Engineer: The target is a cyanobacterial (Cyanophyceae) protein containing the C-terminal domain of the DNA polymerase III beta sliding clamp: MIPKQSETSFSIDRLCLLSAIERVALLSAKESRMVKISIGQKNLTVSTEGKDIGSGKESVEIESLEGEPMDLAFNIKYLTDILRTTGSSKVCFLANKPLSPVIVRPDGAEKTIFLVVPMQPRA

The starting nanobody, numbered sequentially like the target, is: QVQLVESGGGLVQAGGSLRLSCAVSGRTLSTFNIGWFRQAPGKEREFVAGINGGRGLAYVADSAKGRFTISRDNAKNSVYLQMDSLKPEDTALYYCAAIRARAFEIDLDSGSYAYWGQGTQVTVSS

Here is the predicted structure of the unmutated complex.
Amino acid sequence: MIPKQSETSFSIDRLCLLSAIERVALLSAKESRMVKISIGQKNLTVSTEGKDIGSGKESVEIESLEGEPMDLAFNIKYLTDILRTTGSSKVCFLANKPLSPVIVRPDGAEKTIFLVVPMQPRA
Amino acid sequence: QVQLVESGGGLVQAGGSLRLSCAVSGRTLSTFNIGWFRQAPGKEREFVAGINGGRGLAYVADSAKGRFTISRDNAKNSVYLQMDSLKPEDTALYYCAAIRARAFEIDLDSGSYAYWGQGTQVTVSS
Repeated sequence: MIPKQSETSFSIDRLCLLSAIERVALLSAKESRMVKISIGQKNLTVSTEGKDIGSGKESVEIESLEGEPMDLAFNIKYLTDILRTTGSSKVCFLANKPLSPVIVRPDGAEKTIFLVVPMQPRA
Repeated sequence: QVQLVESGGGLVQAGGSLRLSCAVSGRTLSTFNIGWFRQAPGKEREFVAGINGGRGLAYVADSAKGRFTISRDNAKNSVYLQMDSLKPEDTALYYCAAIRARAFEIDLDSGSYAYWGQGTQVTVSS
């Protein structure tokens, strides 16, 4: 039995992330319903998958990264709905394989989790 | 009159498998988030696995990850817990529970659930 690949997890300020997604989405509102999240060691980068040069990028600090940096993509509405629904100041993301459900766990609402399936980025 | 009826429990040797069923009546299954909980003697009721009614996404507790699978059959209005590689520590009364579905959520806290079955006993001998 081979040990499973480690999960990637991190914590982030909910409103900072939500605001970053909303600003980036405004720049691409007509062309993409997807937001790309590139997870690094101390920050993640929020961007849209644009077919043109006008796509925006924003960096948001993260905490407590465990596992490896990775890239994810989400439906903008689904992710923003999750972030708007929770009242917590911070949320924890737990991700495994691409396209497997990602867990979003609000701080302070310890007994409720949210699940969202990542999108496959445009090839 | 929402009712939940569990079945499929029993006695099994360690390493064996069981499949629990939760039949839901009174309302369409997809309007609920369904959770499986278990309670061993002298212990608190704990979350085992859940499935979201709206999107059908599943989550399994760490203690059962890789061994248990939750699924549903909307045509039979039923939820299933497939339990493989059973251990004596899995011995417990297993409950099916329901709460009205919300788009992306699974509730891990038994106190959030409004409807409960009577439970089905699972006993794993060493």

Analyst: Every structure and outcome here is a computed prediction, not a measurement.

Engineer: The first trial changes the binder's L to M at position 57, Y to E at 59 and L to I at 108. What do the original residues touch?

Analyst: In CDR2, L57 rests on target L115 and V117, and Y59 on target I103 and I113. In CDR3, L108 meets target K111, with a backbone hydrogen bond. The variant is expected to be a much weaker binder. No reliable pose emerges, though burying glutamate against two isoleucines is plausibly costly.

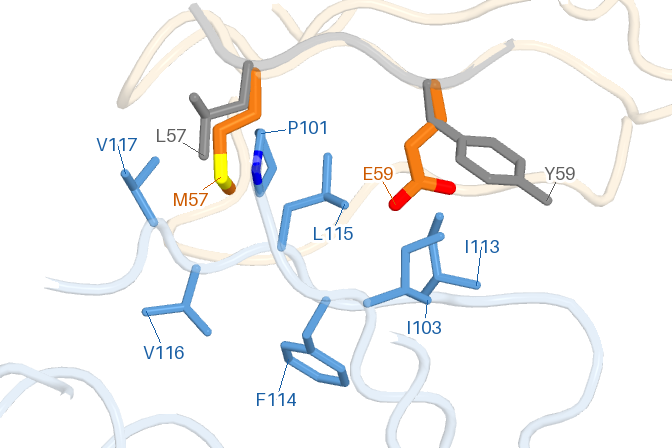
Binder Y to E at 59 and L to M at 57, overlaid on the earlier pose near target I103, I113, L115 and V117, with old side chains gray, new ones orange and target residues blue. The close-ups each come from a single predicted structure, whose polar contacts are dashed; the text follows the consensus of the predictions, so the two can differ.

Engineer: What about A to G at position 58, L to S at 108 and D to Y at 109?

Analyst: A58 grazes target L115, while L108 and D109 lie against target K111. The set is predicted to be strongly deleterious. Both CDR3 replacements still reach K111, and binder Y59 gains a hydrogen bond to target R105, but binder D107 loses one to target T112. Serine's polar contact may poorly replace leucine's nonpolar surface.

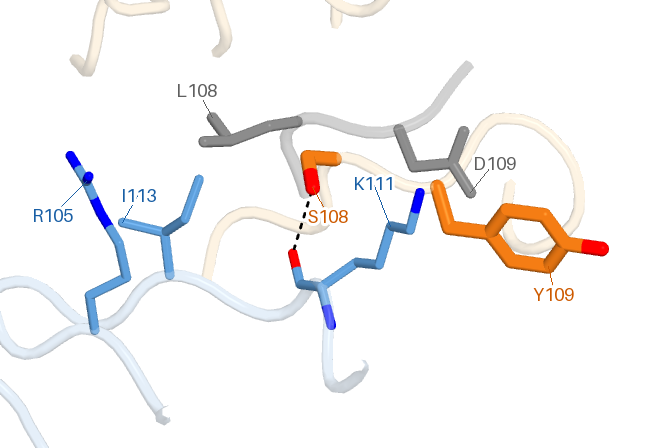
Binder L to S at 108 and D to Y at 109, with target R105, K111 and I113.

Engineer: And L to G at position 57, Y to W at 59 and L to Y at 108?

Analyst: These are again the residues covering target L115, V117, I103, I113 and K111. The prediction is severely damaging. The complex cannot be placed with confidence; glycine removes a hydrophobic side chain, and the larger rings may not fit.

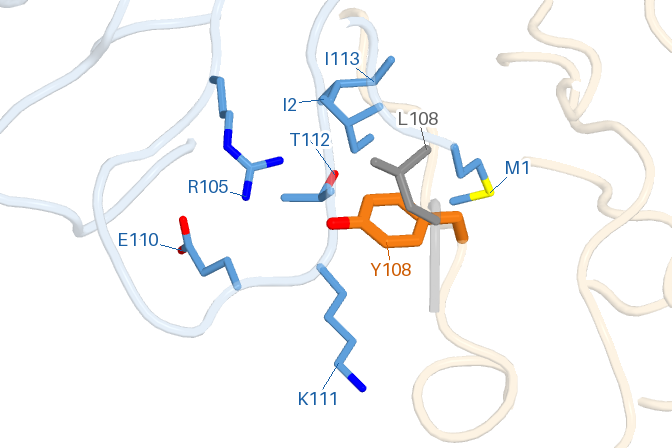
Binder L to Y at 108, near target K111, T112 and I113.

Engineer: Take R to G at position 55, F to V at 104 and E to A at 105.

Analyst: R55 hydrogen-bonds to target Y78. F104 sits against the target's helical Y78 and I82 and pairs its backbone with L115, while E105 lies over target T112 and F114. A far weaker binder is expected. There is no dependable pose, perhaps because shrinking all three removes too much contact surface.

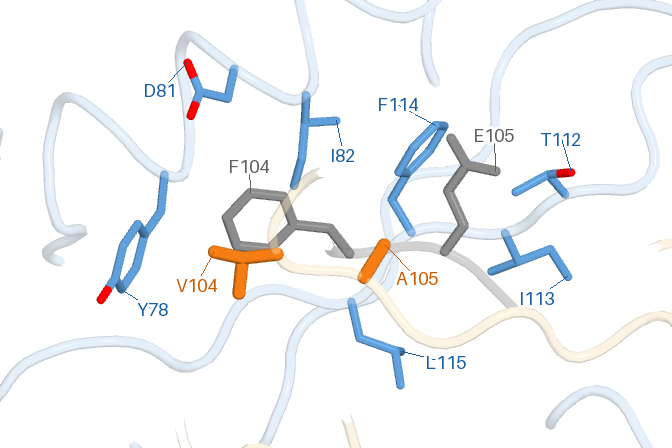
Binder F to V at 104 and E to A at 105, with target Y78, I82, T112 and F114.

Engineer: How do A to P at position 58 and I to L at 106 fare?

Analyst: A58 only brushes target L115; I106 leans on it and shares a backbone hydrogen bond with target I113. The pair is predicted to be beneficial and becomes the baseline. Those contacts persist and binder R55 leaves target Y78, so contacts don't explain the gain. Proline may stiffen CDR2, or leucine may better suit the backbone pairing.

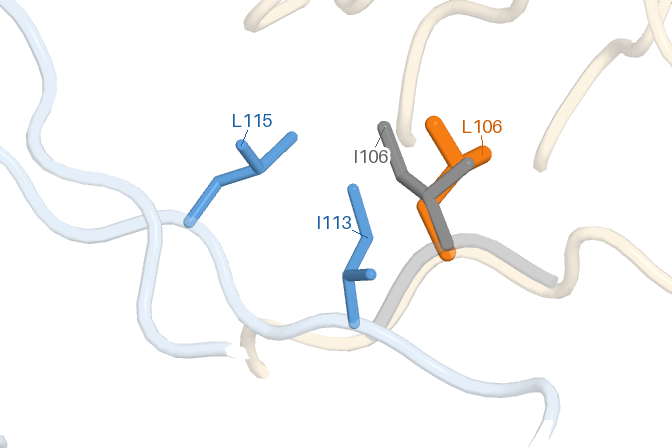
Binder I to L at 106, beside target I113 and L115.

Engineer: From there, what about E to F at position 105 and L back to I at 106?

Analyst: E105 covers target T112 and F114, and L106 contacts target I113 and L115. Together the changes are predicted to be highly damaging. No trustworthy pose results. Isoleucine was compatible with the starting pose, so the bulky ring is the likelier culprit.

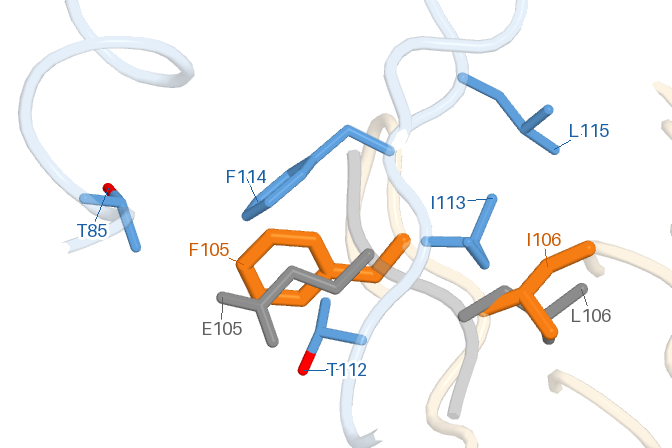
Binder E to F at 105 and L to I at 106, near target T112, I113, F114 and L115.

Engineer: Consider T to S at position 31, E to L at 105 and S to D at 112.

Analyst: Only E105 has steady contacts, with target T112 and F114. This variant is expected to be a weaker binder. Leucine keeps both partners and the other two positions still make no lasting contact, leaving the drop unexplained.

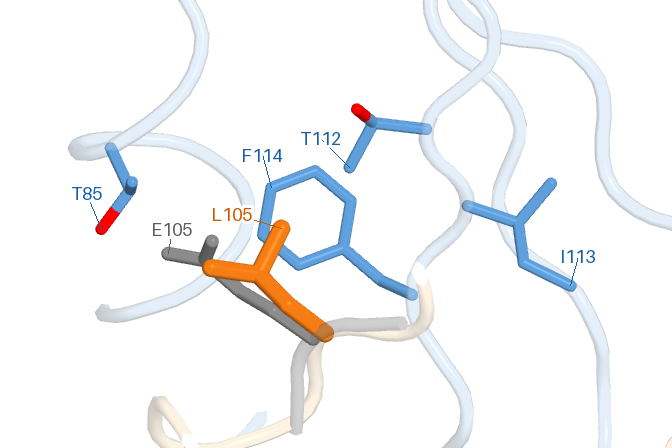
Binder E to L at 105, with target T112 and F114.

Engineer: What happens with N to R at position 52, Y to V at 59 and L to V at 108?

Analyst: N52 skims target L115. Y59 covers target I103 and I113 and hydrogen-bonds to R105, while L108 touches target K111 and I113. The trial is predicted to be strongly deleterious. Its pose is uncertain, but the valines may fall short, and arginine brings charge to a greasy patch.

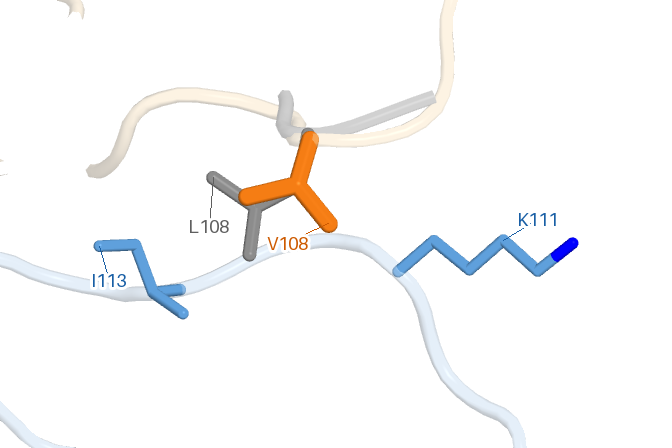
Binder L to V at 108, overlaid on the earlier pose beside target K111 and I113.

Engineer: And N to L at position 52 with E to L at 105?

Analyst: N52 is at the edge of target L115, and E105 is over target T112 and F114. The combination is predicted to be advantageous and is carried forward. L52 now nestles against L115, L105 keeps both partners, and binder F104 reaches target V116, although binder L106 loses L115 and D107 its hydrogen bond. Leucines probably suit this hydrophobic strand. Since L105 also appeared in a weaker variant, L52 may matter more.

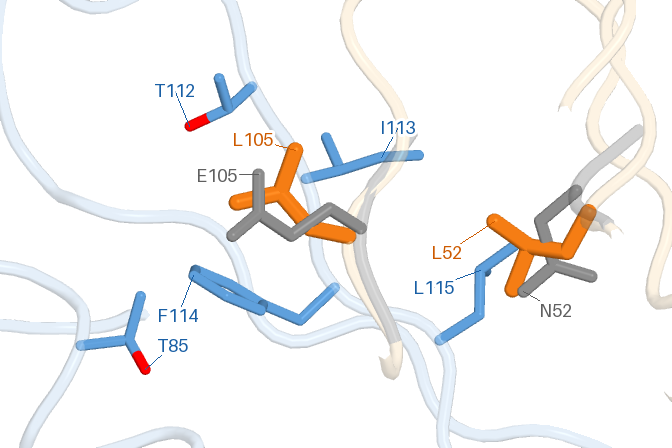
Binder N to L at 52 and E to L at 105, with target T112, F114 and L115.

Engineer: Suppose we swap neighbours: F to L at position 104 and L to F at 105.

Analyst: F104 now touches target Y78, I82, F114 and V116, and L105 touches T112 and F114. The swap is expected to give a much weaker binder. L104 loses F114 and V116, while F105 trades T112 for target T85. The ring seems to fit at 104, bridging helix and strand.

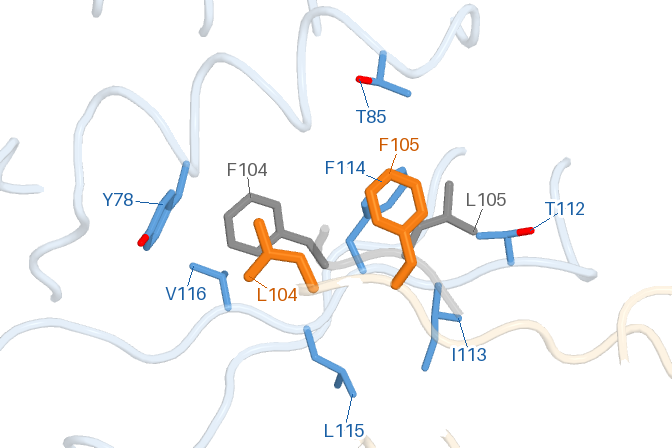
Binder F to L at 104 and L to F at 105, near target Y78, T85, F114 and V116.

Engineer: What of F to Y at position 32, L to R at 105 and L to I at 106?

Analyst: F32, in CDR1, has no stable contact. L105 lies on target T112 and F114, and L106 on I113. The prediction is deleterious. R105 keeps those partners and I106 adds target L115, but binder F104 loses target V116, suggesting a less snug CDR3.

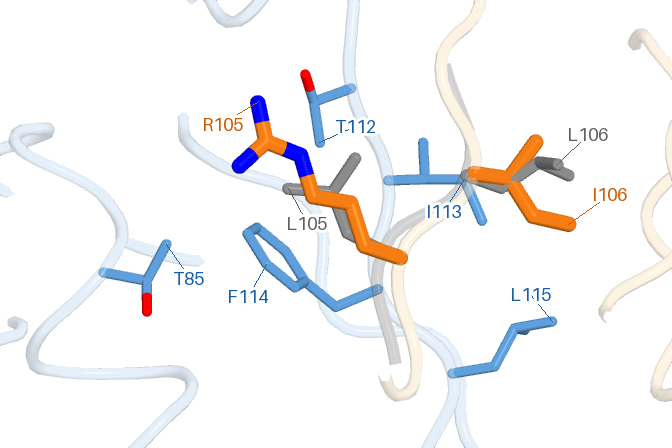
Binder L to R at 105 and L to I at 106, with target T112, I113, F114 and L115.

Engineer: And R to L at position 55, again with L to R at 105 and L to I at 106?

Analyst: R55 just grazes target V117, while the two leucines cover target T112, I113 and F114. A weaker binder is expected. L55 makes no steady contact, binder L57 loses target V117, and F104 loses F114 and V116. The repeated CDR3 pair is suspect, though its two changes cannot be separated.

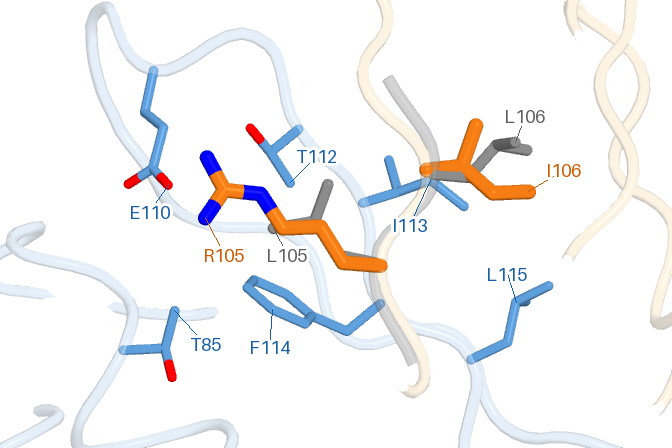
Binder L to R at 105 and L to I at 106, near target T85, T112, I113 and F114.

Engineer: How about F to Y at position 32 and S to D at 112?

Analyst: Neither residue touches the target consistently. The pair is predicted to be neutral, and the baseline stays. Both positions remain off the interface, which probably explains it. Binder L57 gains target P101 and framework K65 forms a salt bridge with target E7, without evident benefit.

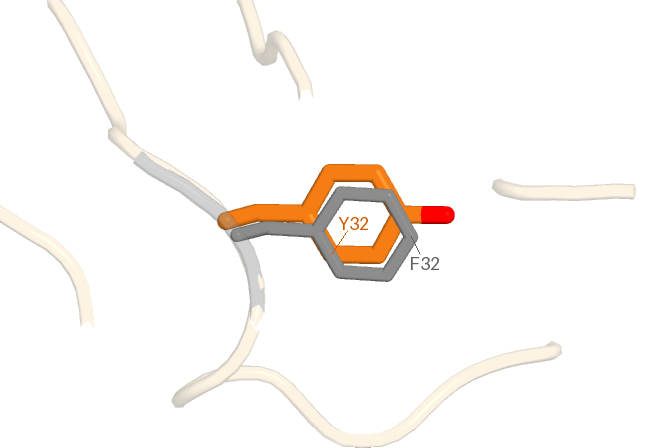
Binder F to Y at 32, with no target residue close enough to draw.

Engineer: Take L to W at position 52, L to A at 105 and L to I at 106.

Analyst: These leucines cover the target strand from T112 to L115. The set is predicted to be very damaging. W52 loses L115, A105 keeps only F114, I106 shifts its side chain toward L115, and binder F104 loses F114 and V116. Polar contacts gained by binder K65 and D107 apparently cannot replace that hydrophobic fit.

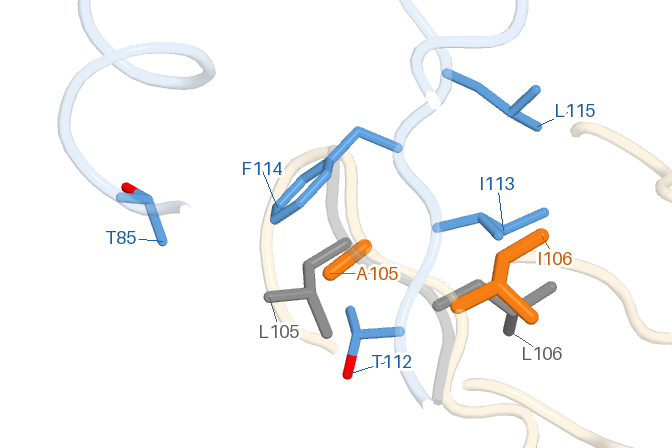
Binder L to A at 105 and L to I at 106, beside target T112 through L115.

Engineer: What about A to P at position 103, D to E at 107 and S to D at 112?

Analyst: D107 brushes target K111 and T112; the others have no steady partner. This is expected to be a stronger binder and becomes the baseline. Contacts are essentially unchanged, so the cause is unclear. Proline might brace the loop beside binder F104.

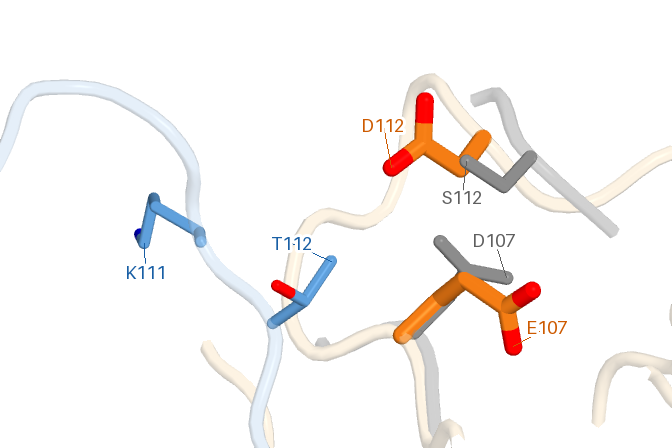
Binder D to E at 107 and S to D at 112, near target K111 and T112.

Engineer: And L to G at position 106 with E back to D at 107?

Analyst: L106 meets target I113 through side chain and backbone, while E107 skims K111 and T112. The changes are predicted to be severely deleterious. G106 keeps only the backbone bond and the pose shifts. Despite new contacts elsewhere, binder L52 and L57 leave target L115, and L57 also leaves V117. The leucine at 106 probably helps seat both loops.

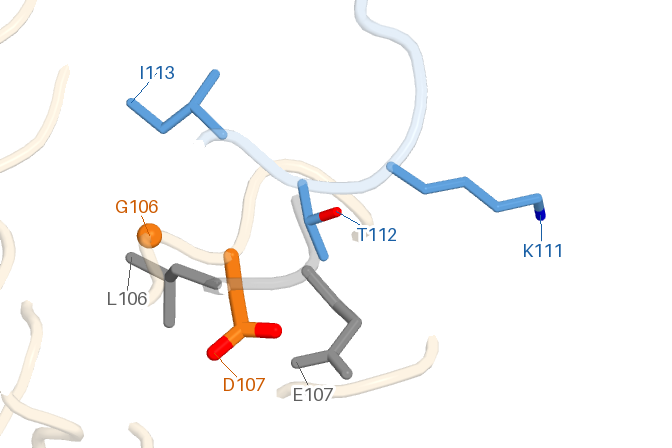
Binder L to G at 106 and E to D at 107, with target K111, T112 and I113.

Engineer: Which design is best overall?

Analyst: The one carrying L52, P58, P103, L105, L106, E107 and D112. It has a confidently modelled interface and is expected to be a far stronger binder than the start: QVQLVESGGGLVQAGGSLRLSCAVSGRTLSTFNIGWFRQAPGKEREFVAGILGGRGLPYVADSAKGRFTISRDNAKNSVYLQMDSLKPEDTALYYCAAIRARPFLLELDSGDYAYWGQGTQVTVSS

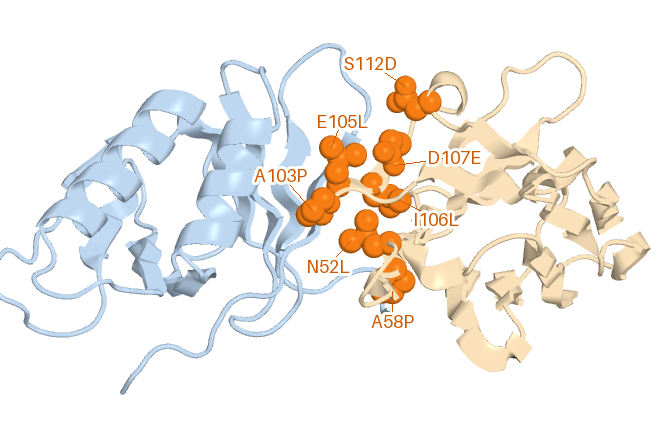
The final complex, target pale blue and binder pale orange, with side chains that differ from the start as orange spheres.

Engineer: What does this target want from a binder?

Analyst: The predictions favor a CDR3 that pairs its backbone with target L115, I113 and K111 through binder positions 104, 106 and 108. They favor phenylalanine at 104, against target Y78, I82, F114 and V116, and leucines at 105, 106 and 108 along the strand. In CDR2, they favor leucines at 52 and 57 over target L115, and tyrosine at 59 over I103 and I113. Prolines at 58 and 103 accompany gains, though no change was tried alone.

They argue against shrinking the main hydrophobic side chains, putting a ring at 105, adding bulk or charge at 52, or giving up close nonpolar contact for peripheral hydrogen bonds and salt bridges.